# Nanobody variants against a Herbaspirillum DUF1493 protein

The target is a DUF1493 domain-containing protein from Herbaspirillum.

Target sequence: MNNLTWDTFEAWVRQRHGTSDKMRLARTTTLTGDMHLTGDEAVDFIDRYFAAFSIDPGDYRFDRYFLGEGFNLIEVIHMVLSKKKRAKYERTPLTLGMLYQAALDGKWNCARLEALGTDPE

Starting nanobody, numbered sequentially along the chain: QVQLQESGGGLVQAGGSLRLSCAASGSDFEKYRVGWYRQAPGKEREFVAAITPPGFTLYRDSVKGRFTISRDNAKNTVYLQMNSLKPEDTAVYYCAATYNVRYRSSTYWGQGTQVTVSS

Predicted complex (target, then binder):
Amino acid sequence: MNNLTWDTFEAWVRQRHGTSDKMRLARTTTLTGDMHLTGDEAVDFIDRYFAAFSIDPGDYRFDRYFLGEGFNLIEVIHMVLSKKKRAKYERTPLTLGMLYQAALDGKWNCARLEALGTDPE
Amino acid sequence: QVQLQESGGGLVQAGGSLRLSCAASGSDFEKYRVGWYRQAPGKEREFVAAITPPGFTLYRDSVKGRFTISRDNAKNTVYLQMNSLKPEDTAVYYCAATYNVRYRSSTYWGQGTQVTVSS
Repeated sequence: MNNLTWDTFEAWVRQRHGTSDKMRLARTTTLTGDMHLTGDEAVDFIDRYFAAFSIDPGDYRFDRYFLGEGFNLIEVIHMVLSKKKRAKYERTPLTLGMLYQAALDGKWNCARLEALGTDPE
Repeated sequence: QVQLQESGGGLVQAGGSLRLSCAASGSDFEKYRVGWYRQAPGKEREFVAAITPPGFTLYRDSVKGRFTISRDNAKNTVYLQMNSLKPEDTAVYYCAATYNVRYRSSTYWGQGTQVTVSS
């Protein structure tokens, strides 16, 4: 039995996502930007994660971190044309550090986990 | 639904050892995160140790190296081996089991077992 540490958590992620041996995973690694998890792949990964560690979902919401399937071509055009309109479609980054901390906590708390990215400590 | 029964508490001298058991009734126990918590009189309940479904363990800093959590899924039981006990470990110890399926979670608690460490 291994203690739950960053290293053992990172190994668990590699086994489930099939990440290249050359890709470095860090607490700052984002699921969407760095791991390219979107759509059904993001749903499946997050479902497996919550079930595997038996985490209370708390205030977790998929649409806080990921764009839904209703995203369409008109919205893409608006994002390209205007910085103000792009802000409407931005989502909070979801990082491996947040997943690791929620696995330690046993419960998802958006405010606590999202503060990790803005607090250097 | 699962029901939890703690056992193994008692009175022990400082430096001694106890082994707590959390026996579960019900199915799919291997999918539960199981934790031990403790509460001393007049204090808030505090986390002690947990074991996740994949088998990762985590501990409160003050018990690392002294306490060991383990699970035997064939017996639907989680153990807390407590060594080098100190008077500050005196508390009622509770086990709790959390099960998550499709973002629905349930947490079940045992009745608690008293641990008293005399100096």

All structures and binding outcomes described here are computed predictions, and none comes from an experiment.

1. With leucine in place of Phe56, in the binder's CDR2, predicted binding is far weaker than for the starting design. The phenylalanine ring rests against target Asn2, Leu4, Thr8, Trp12 and Phe53, whereas the leucine variant cannot be placed reliably on the target. At this stage the interface seems to need the broad aromatic surface. The start remains the working design.

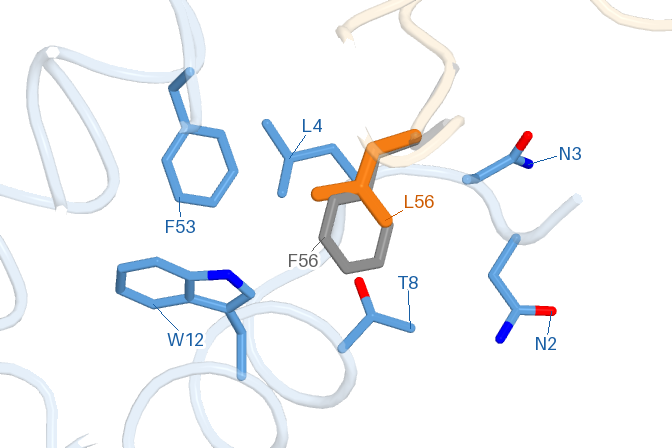
Leucine in place of Phe56, overlaid on the earlier pose near target Leu4, Trp12 and Phe53, with the old side chain gray, the new one orange and target residues blue. Only one of the repeated predictions is pictured each time, with dashes for its possible hydrogen bonds; a bond that most other predictions lack is treated as absent in the text.

2. Lysine in place of Arg33 in CDR1, together with aspartate in place of Leu58 in CDR2, scores far below the working design. Binder Arg33 hydrogen-bonds to the backbone of target Ala103 and Leu104, and binder Leu58 lies against target Leu4 and Leu104. The candidate has no dependable pose and is dropped. Lysine offers fewer hydrogen-bond donors and aspartate brings charge to a nonpolar patch, so either could be responsible.

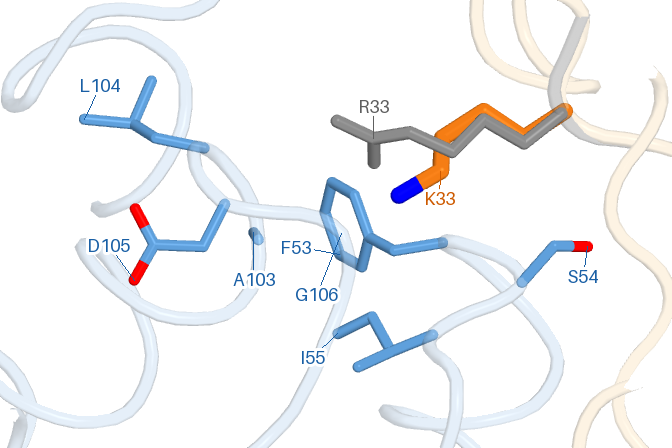
Lysine in place of Arg33, overlaid on the earlier pose near target Phe53, Ala103 and Leu104.

3. Predicted affinity is much lower with tyrosine in place of Arg33 and asparagine in place of Tyr103. In the working design, Tyr103 of CDR3 contacts target Ile46, Asp47, Phe50, Pro57 and Tyr60, and hydrogen-bonds to that aspartate. Asparagine is probably too small to cover this surface, but the arginine is lost too, and the uncertain model cannot separate the effects. Neither mutation is kept.

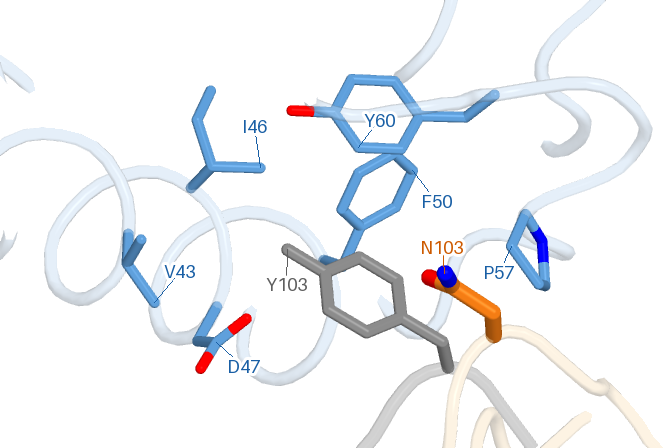
Asparagine in place of Tyr103, overlaid on the earlier pose near target Ile46, Asp47 and Phe50.

4. The candidate with histidine in place of both Arg33 and Tyr59 is far inferior by the score and is set aside. No convincing complex emerges. Tyr59, in CDR2, only grazes target Asn3, so suspicion falls on position 33, where histidine may not reach the target backbone as arginine does. The pairing leaves this unproven.

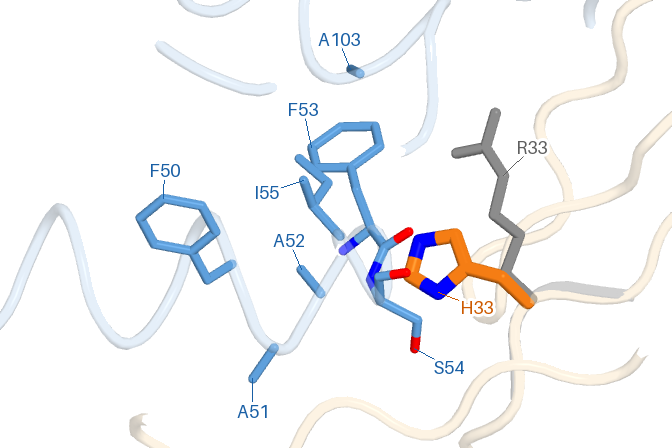
Histidine in place of Arg33, overlaid on the earlier pose near target Phe53, Ser54 and Ala103.

5. Arginine in place of Pro54, in CDR2, makes predicted binding much weaker. The proline sits against Ala52 on a target helix, while the arginine variant finds no trustworthy position and is discarded. A long, charged side chain plausibly fits poorly beside this nonpolar surface.

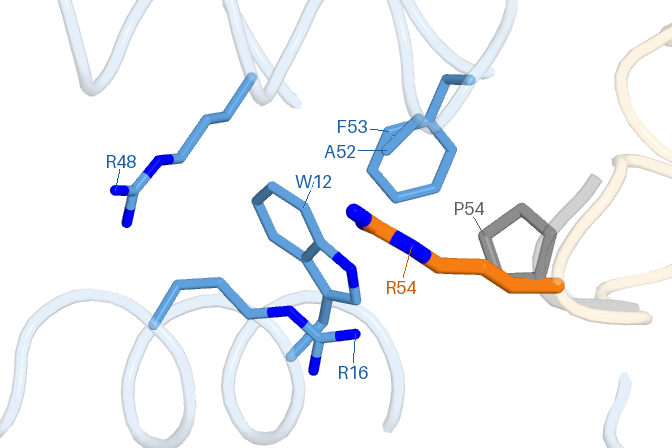
Arginine in place of Pro54, overlaid on the earlier pose near target Trp12, Arg16, Arg48 and Ala52.

6. With phenylalanine in place of Tyr59 and glutamate in place of Tyr103, the candidate scores below the working design. Its contacts are too uncertain to read. The first mutation removes only a hydroxyl at the interface's edge. The second replaces a well-packed ring with a negative charge near target Asp47, and seems the likelier cause. Both tyrosines stay.

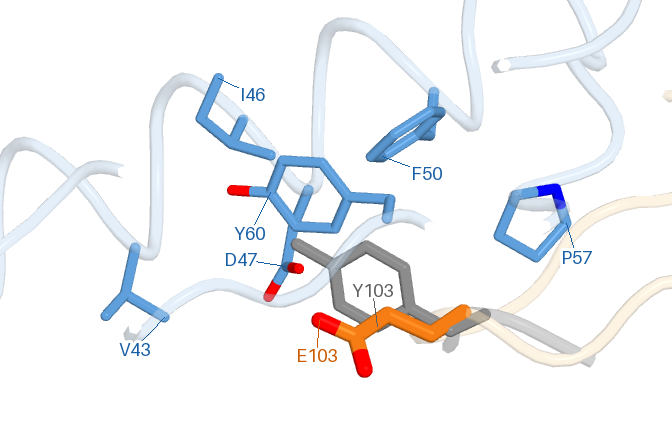
Glutamate in place of Tyr103, with target Asp47, Phe50 and Tyr60.

7. Tyrosine in place of Phe56 leaves predicted affinity about the same. The new ring still meets target Asn2, Leu4, Thr8 and Phe53, though no longer Trp12. Keeping an aromatic ring appears to preserve most of the fit, and the hydroxyl adds no evident benefit. The working design is unchanged.

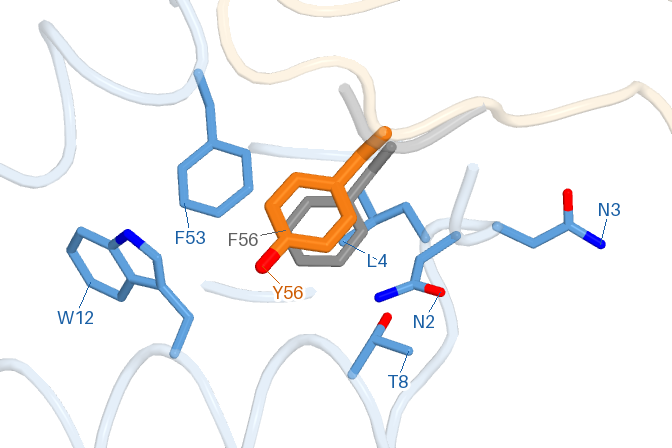
Tyrosine in place of Phe56, with target Leu4, Thr8, Trp12 and Phe53.

8. Isoleucine in place of Pro54 makes predicted binding stronger. Where proline touches only target Ala52, isoleucine also reaches target Trp12 and Phe53. Elsewhere, a backbone hydrogen bond to target Ser54 passes from binder Lys31 to binder Thr98. Given the result with arginine, extra bulk here seems useful when it is nonpolar. This candidate becomes the working design.

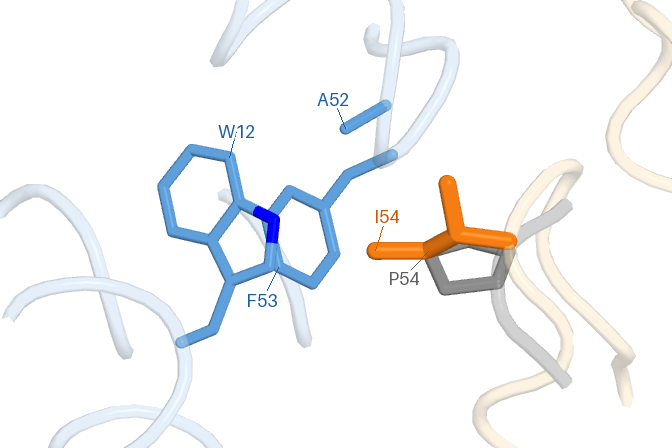
Isoleucine in place of Pro54, with target Trp12, Ala52 and Phe53.

9. Serine in place of Phe56 scores far below the new working design. It gives up the ring that spans target Asn2, Leu4, Thr8, Trp12 and Phe53, and no reliable binding mode is found. A small polar side chain presumably leaves that surface uncovered. Phenylalanine is retained.

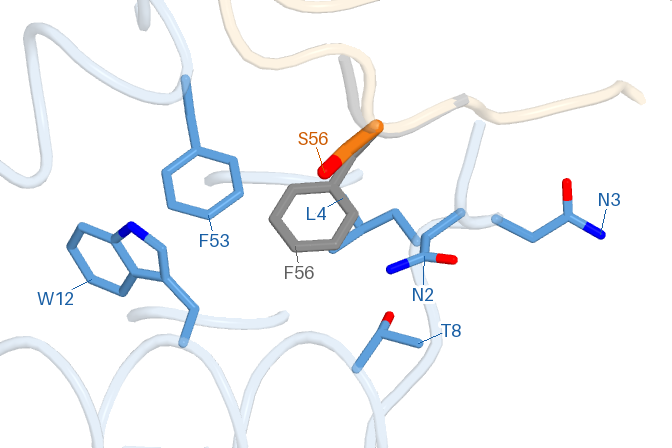
Serine in place of Phe56, overlaid on the earlier pose near target Leu4, Trp12 and Phe53.

10. Predicted binding is essentially unchanged with leucine in place of Thr57, in CDR2. Threonine's hydrogen bond to target Asn3 gives way to a contact with target Met1, while the backbone-to-backbone bonds with target Asn2 and Leu4 persist. Binder Leu58 and Asn100 also pick up contacts with target Leu4 and Phe50, respectively. Position 57 appears to work mainly through its backbone, and the mutation is not adopted.

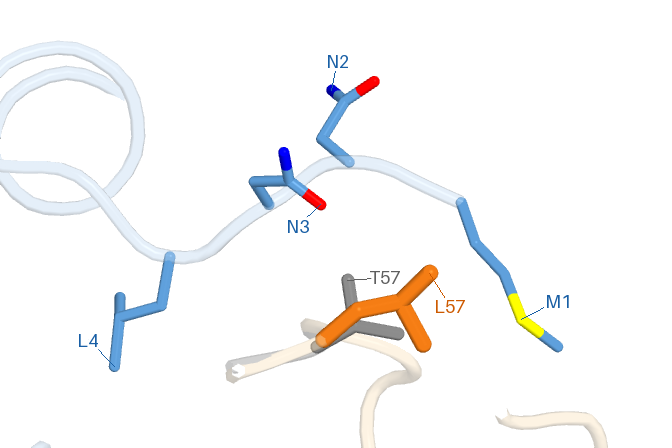
Leucine in place of Thr57, with target Met1, Asn2, Asn3 and Leu4.

11. Isoleucine in place of Leu58 is superior by the score. In the working design the leucine contacts only target Leu104, whereas isoleucine touches both target Leu4 and Leu104. The two side chains are the same size, so branching nearer the backbone may simply suit this nonpolar patch better. The mutation is carried forward alongside Ile54.

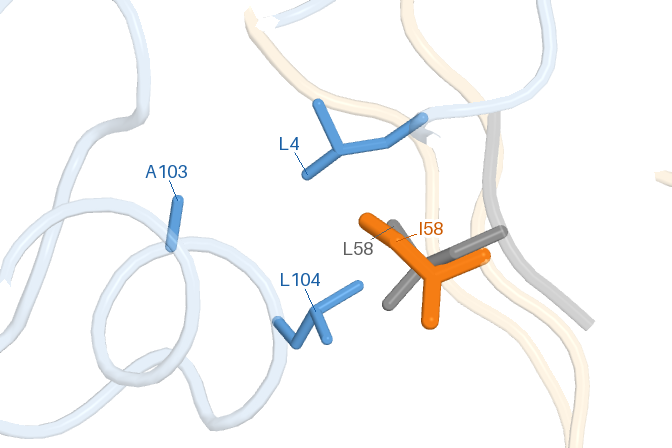
Isoleucine in place of Leu58, with target Leu4, Ala103 and Leu104.

12. Serine in place of Thr57, combined with threonine in place of Asn100 in CDR3, gives higher predicted affinity. Ser57 keeps the backbone pairing but loses the hydrogen bond to target Asn3. Thr100 retains asparagine's contact with target Ser54 and its bond to the backbone of target Ile55. It gives up a backbone bond to that serine but adds packing against target Phe50, Ile55 and Pro57. The backbones of binder Lys31 and Arg102 gain bonds to target Ser54 and Asp47, respectively, and binder Tyr103 gains one to the backbone of target Val43. Binder Phe56 loses touch with target Trp12. Threonine's mix of hydroxyl and methyl groups may explain the gain, although neither mutation is tested alone. Both enter the working design.

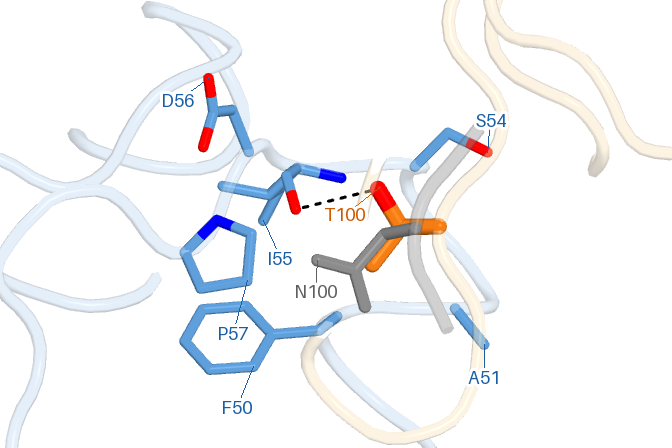
Threonine in place of Asn100, with target Phe50, Ser54, Ile55 and Pro57.

13. Leucine in place of Phe56, applied to this working design, scores about level with it. Leucine keeps the contacts with target Asn2, Asn3, Leu4 and Thr8 but loses target Phe53, and binder Thr100 gains a backbone bond to target Ser54. The same mutation is very costly in candidate 1, which suggests that the intervening changes make the interface less dependent on this ring. Phenylalanine stays.

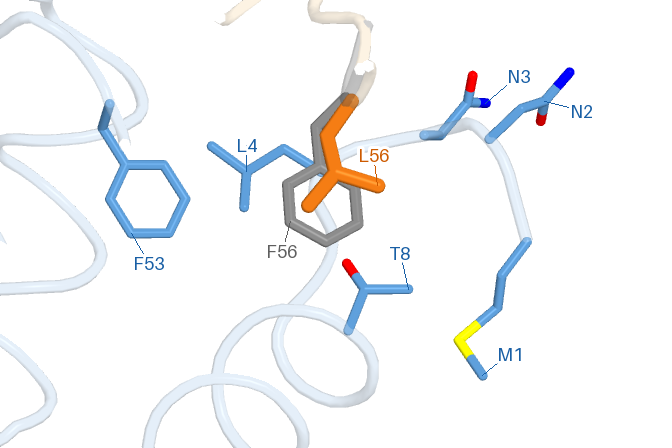
Leucine in place of Phe56, with target Asn2, Leu4, Thr8 and Phe53.

14. With alanine in place of Tyr32, in CDR1, predicted affinity hardly moves. Both residues only brush target Ser54, so the ring probably contributes little. Binder Arg102 trades its backbone bond to target Asp47 for a salt bridge, and binder Lys31 loses its bond to target Ser54. The mutation is left out.

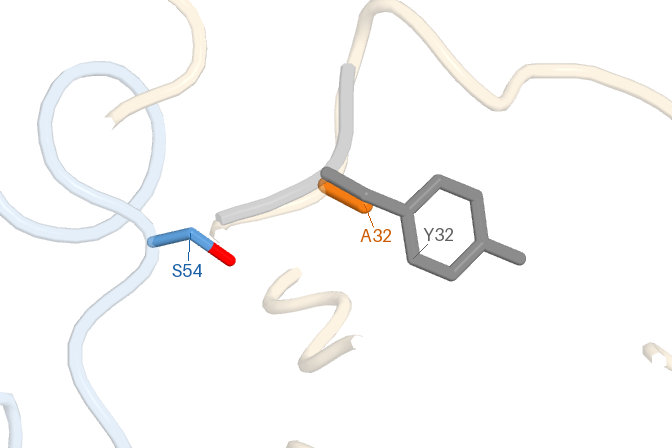
Alanine in place of Tyr32, with target Ser54.

15. Glutamine in place of Ser57 is roughly equal to the working design by the score. The backbone bonds with target Asn2 and Leu4 survive, though binder Ser105 loses a hydrogen bond to target Asp56. This again suggests that the side chain at position 57 matters little, and serine is kept.

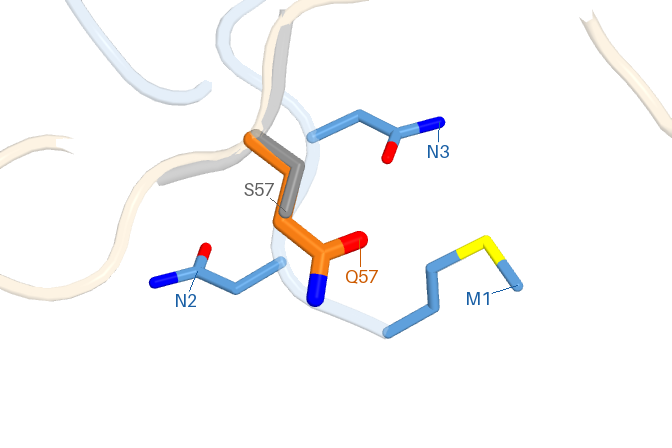
Glutamine in place of Ser57, with target Met1, Asn2 and Asn3.

16. Leucine in place of Tyr59 yields much the same predicted binding. Tyrosine scarcely reaches target Asn3, while leucine contacts target Met1, as binder Ser57 now does too. Contacts at the very end of the target chain may be too loose to help, and the working design stands.

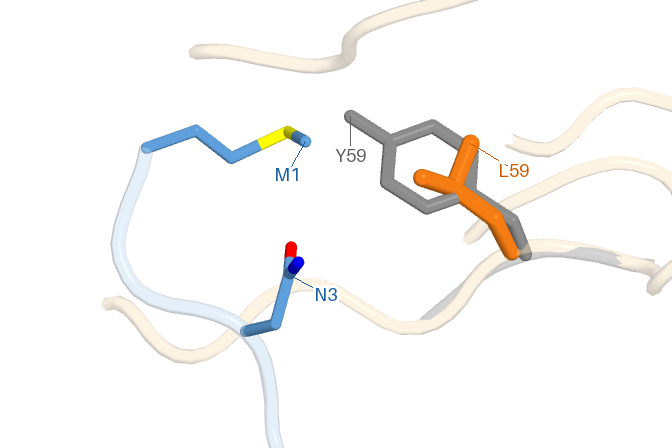
Leucine in place of Tyr59, with target Met1 and Asn3.

The best design overall is candidate 12, which carries Ile54, Ser57, Ile58 and Thr100. It scores far above the start, and its interface is predicted with confidence.

Final sequence: QVQLQESGGGLVQAGGSLRLSCAASGSDFEKYRVGWYRQAPGKEREFVAAITPIGFSIYRDSVKGRFTISRDNAKNTVYLQMNSLKPEDTAVYYCAATYTVRYRSSTYWGQGTQVTVSS

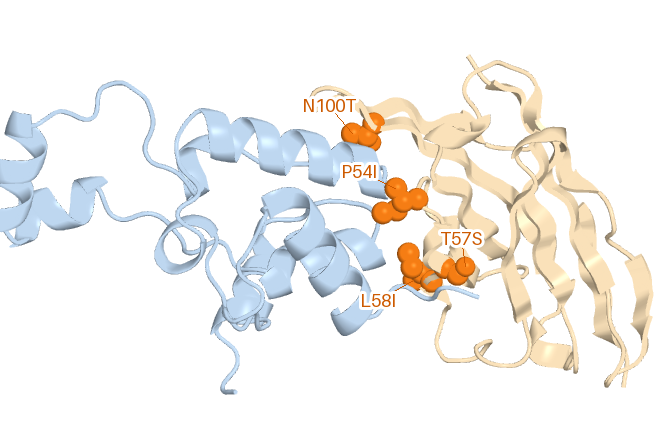
The whole final complex, with the target pale blue, the binder pale orange and the side chains that differ from the start as orange spheres.

The predictions favor a CDR2 that covers the target's nonpolar surface. Isoleucine suits binder position 54, against target Ala52 and Phe53, and position 58, against target Leu4 and Leu104. An aromatic ring is the safest choice at binder position 56, where leucine is tolerated only in the improved design. Binder position 57 pairs with the backbone of target Asn2 and Leu4 and accepts varied side chains.

In CDR3, the favored design has threonine at position 100, against target Phe50 and the neighboring loop, and tyrosine at position 103, against the target helix bearing Asp47. In CDR1, Arg33 supplies hydrogen bonds to the target backbone. Binder Arg33 and Tyr103 look worth keeping, although each is only ever replaced alongside another mutation.

The predictions argue against arginine at binder position 54 and serine at 56, and, less certainly, against acidic residues at 58 or 103. The single mutations at peripheral binder positions 32 and 59 make little difference to predicted binding.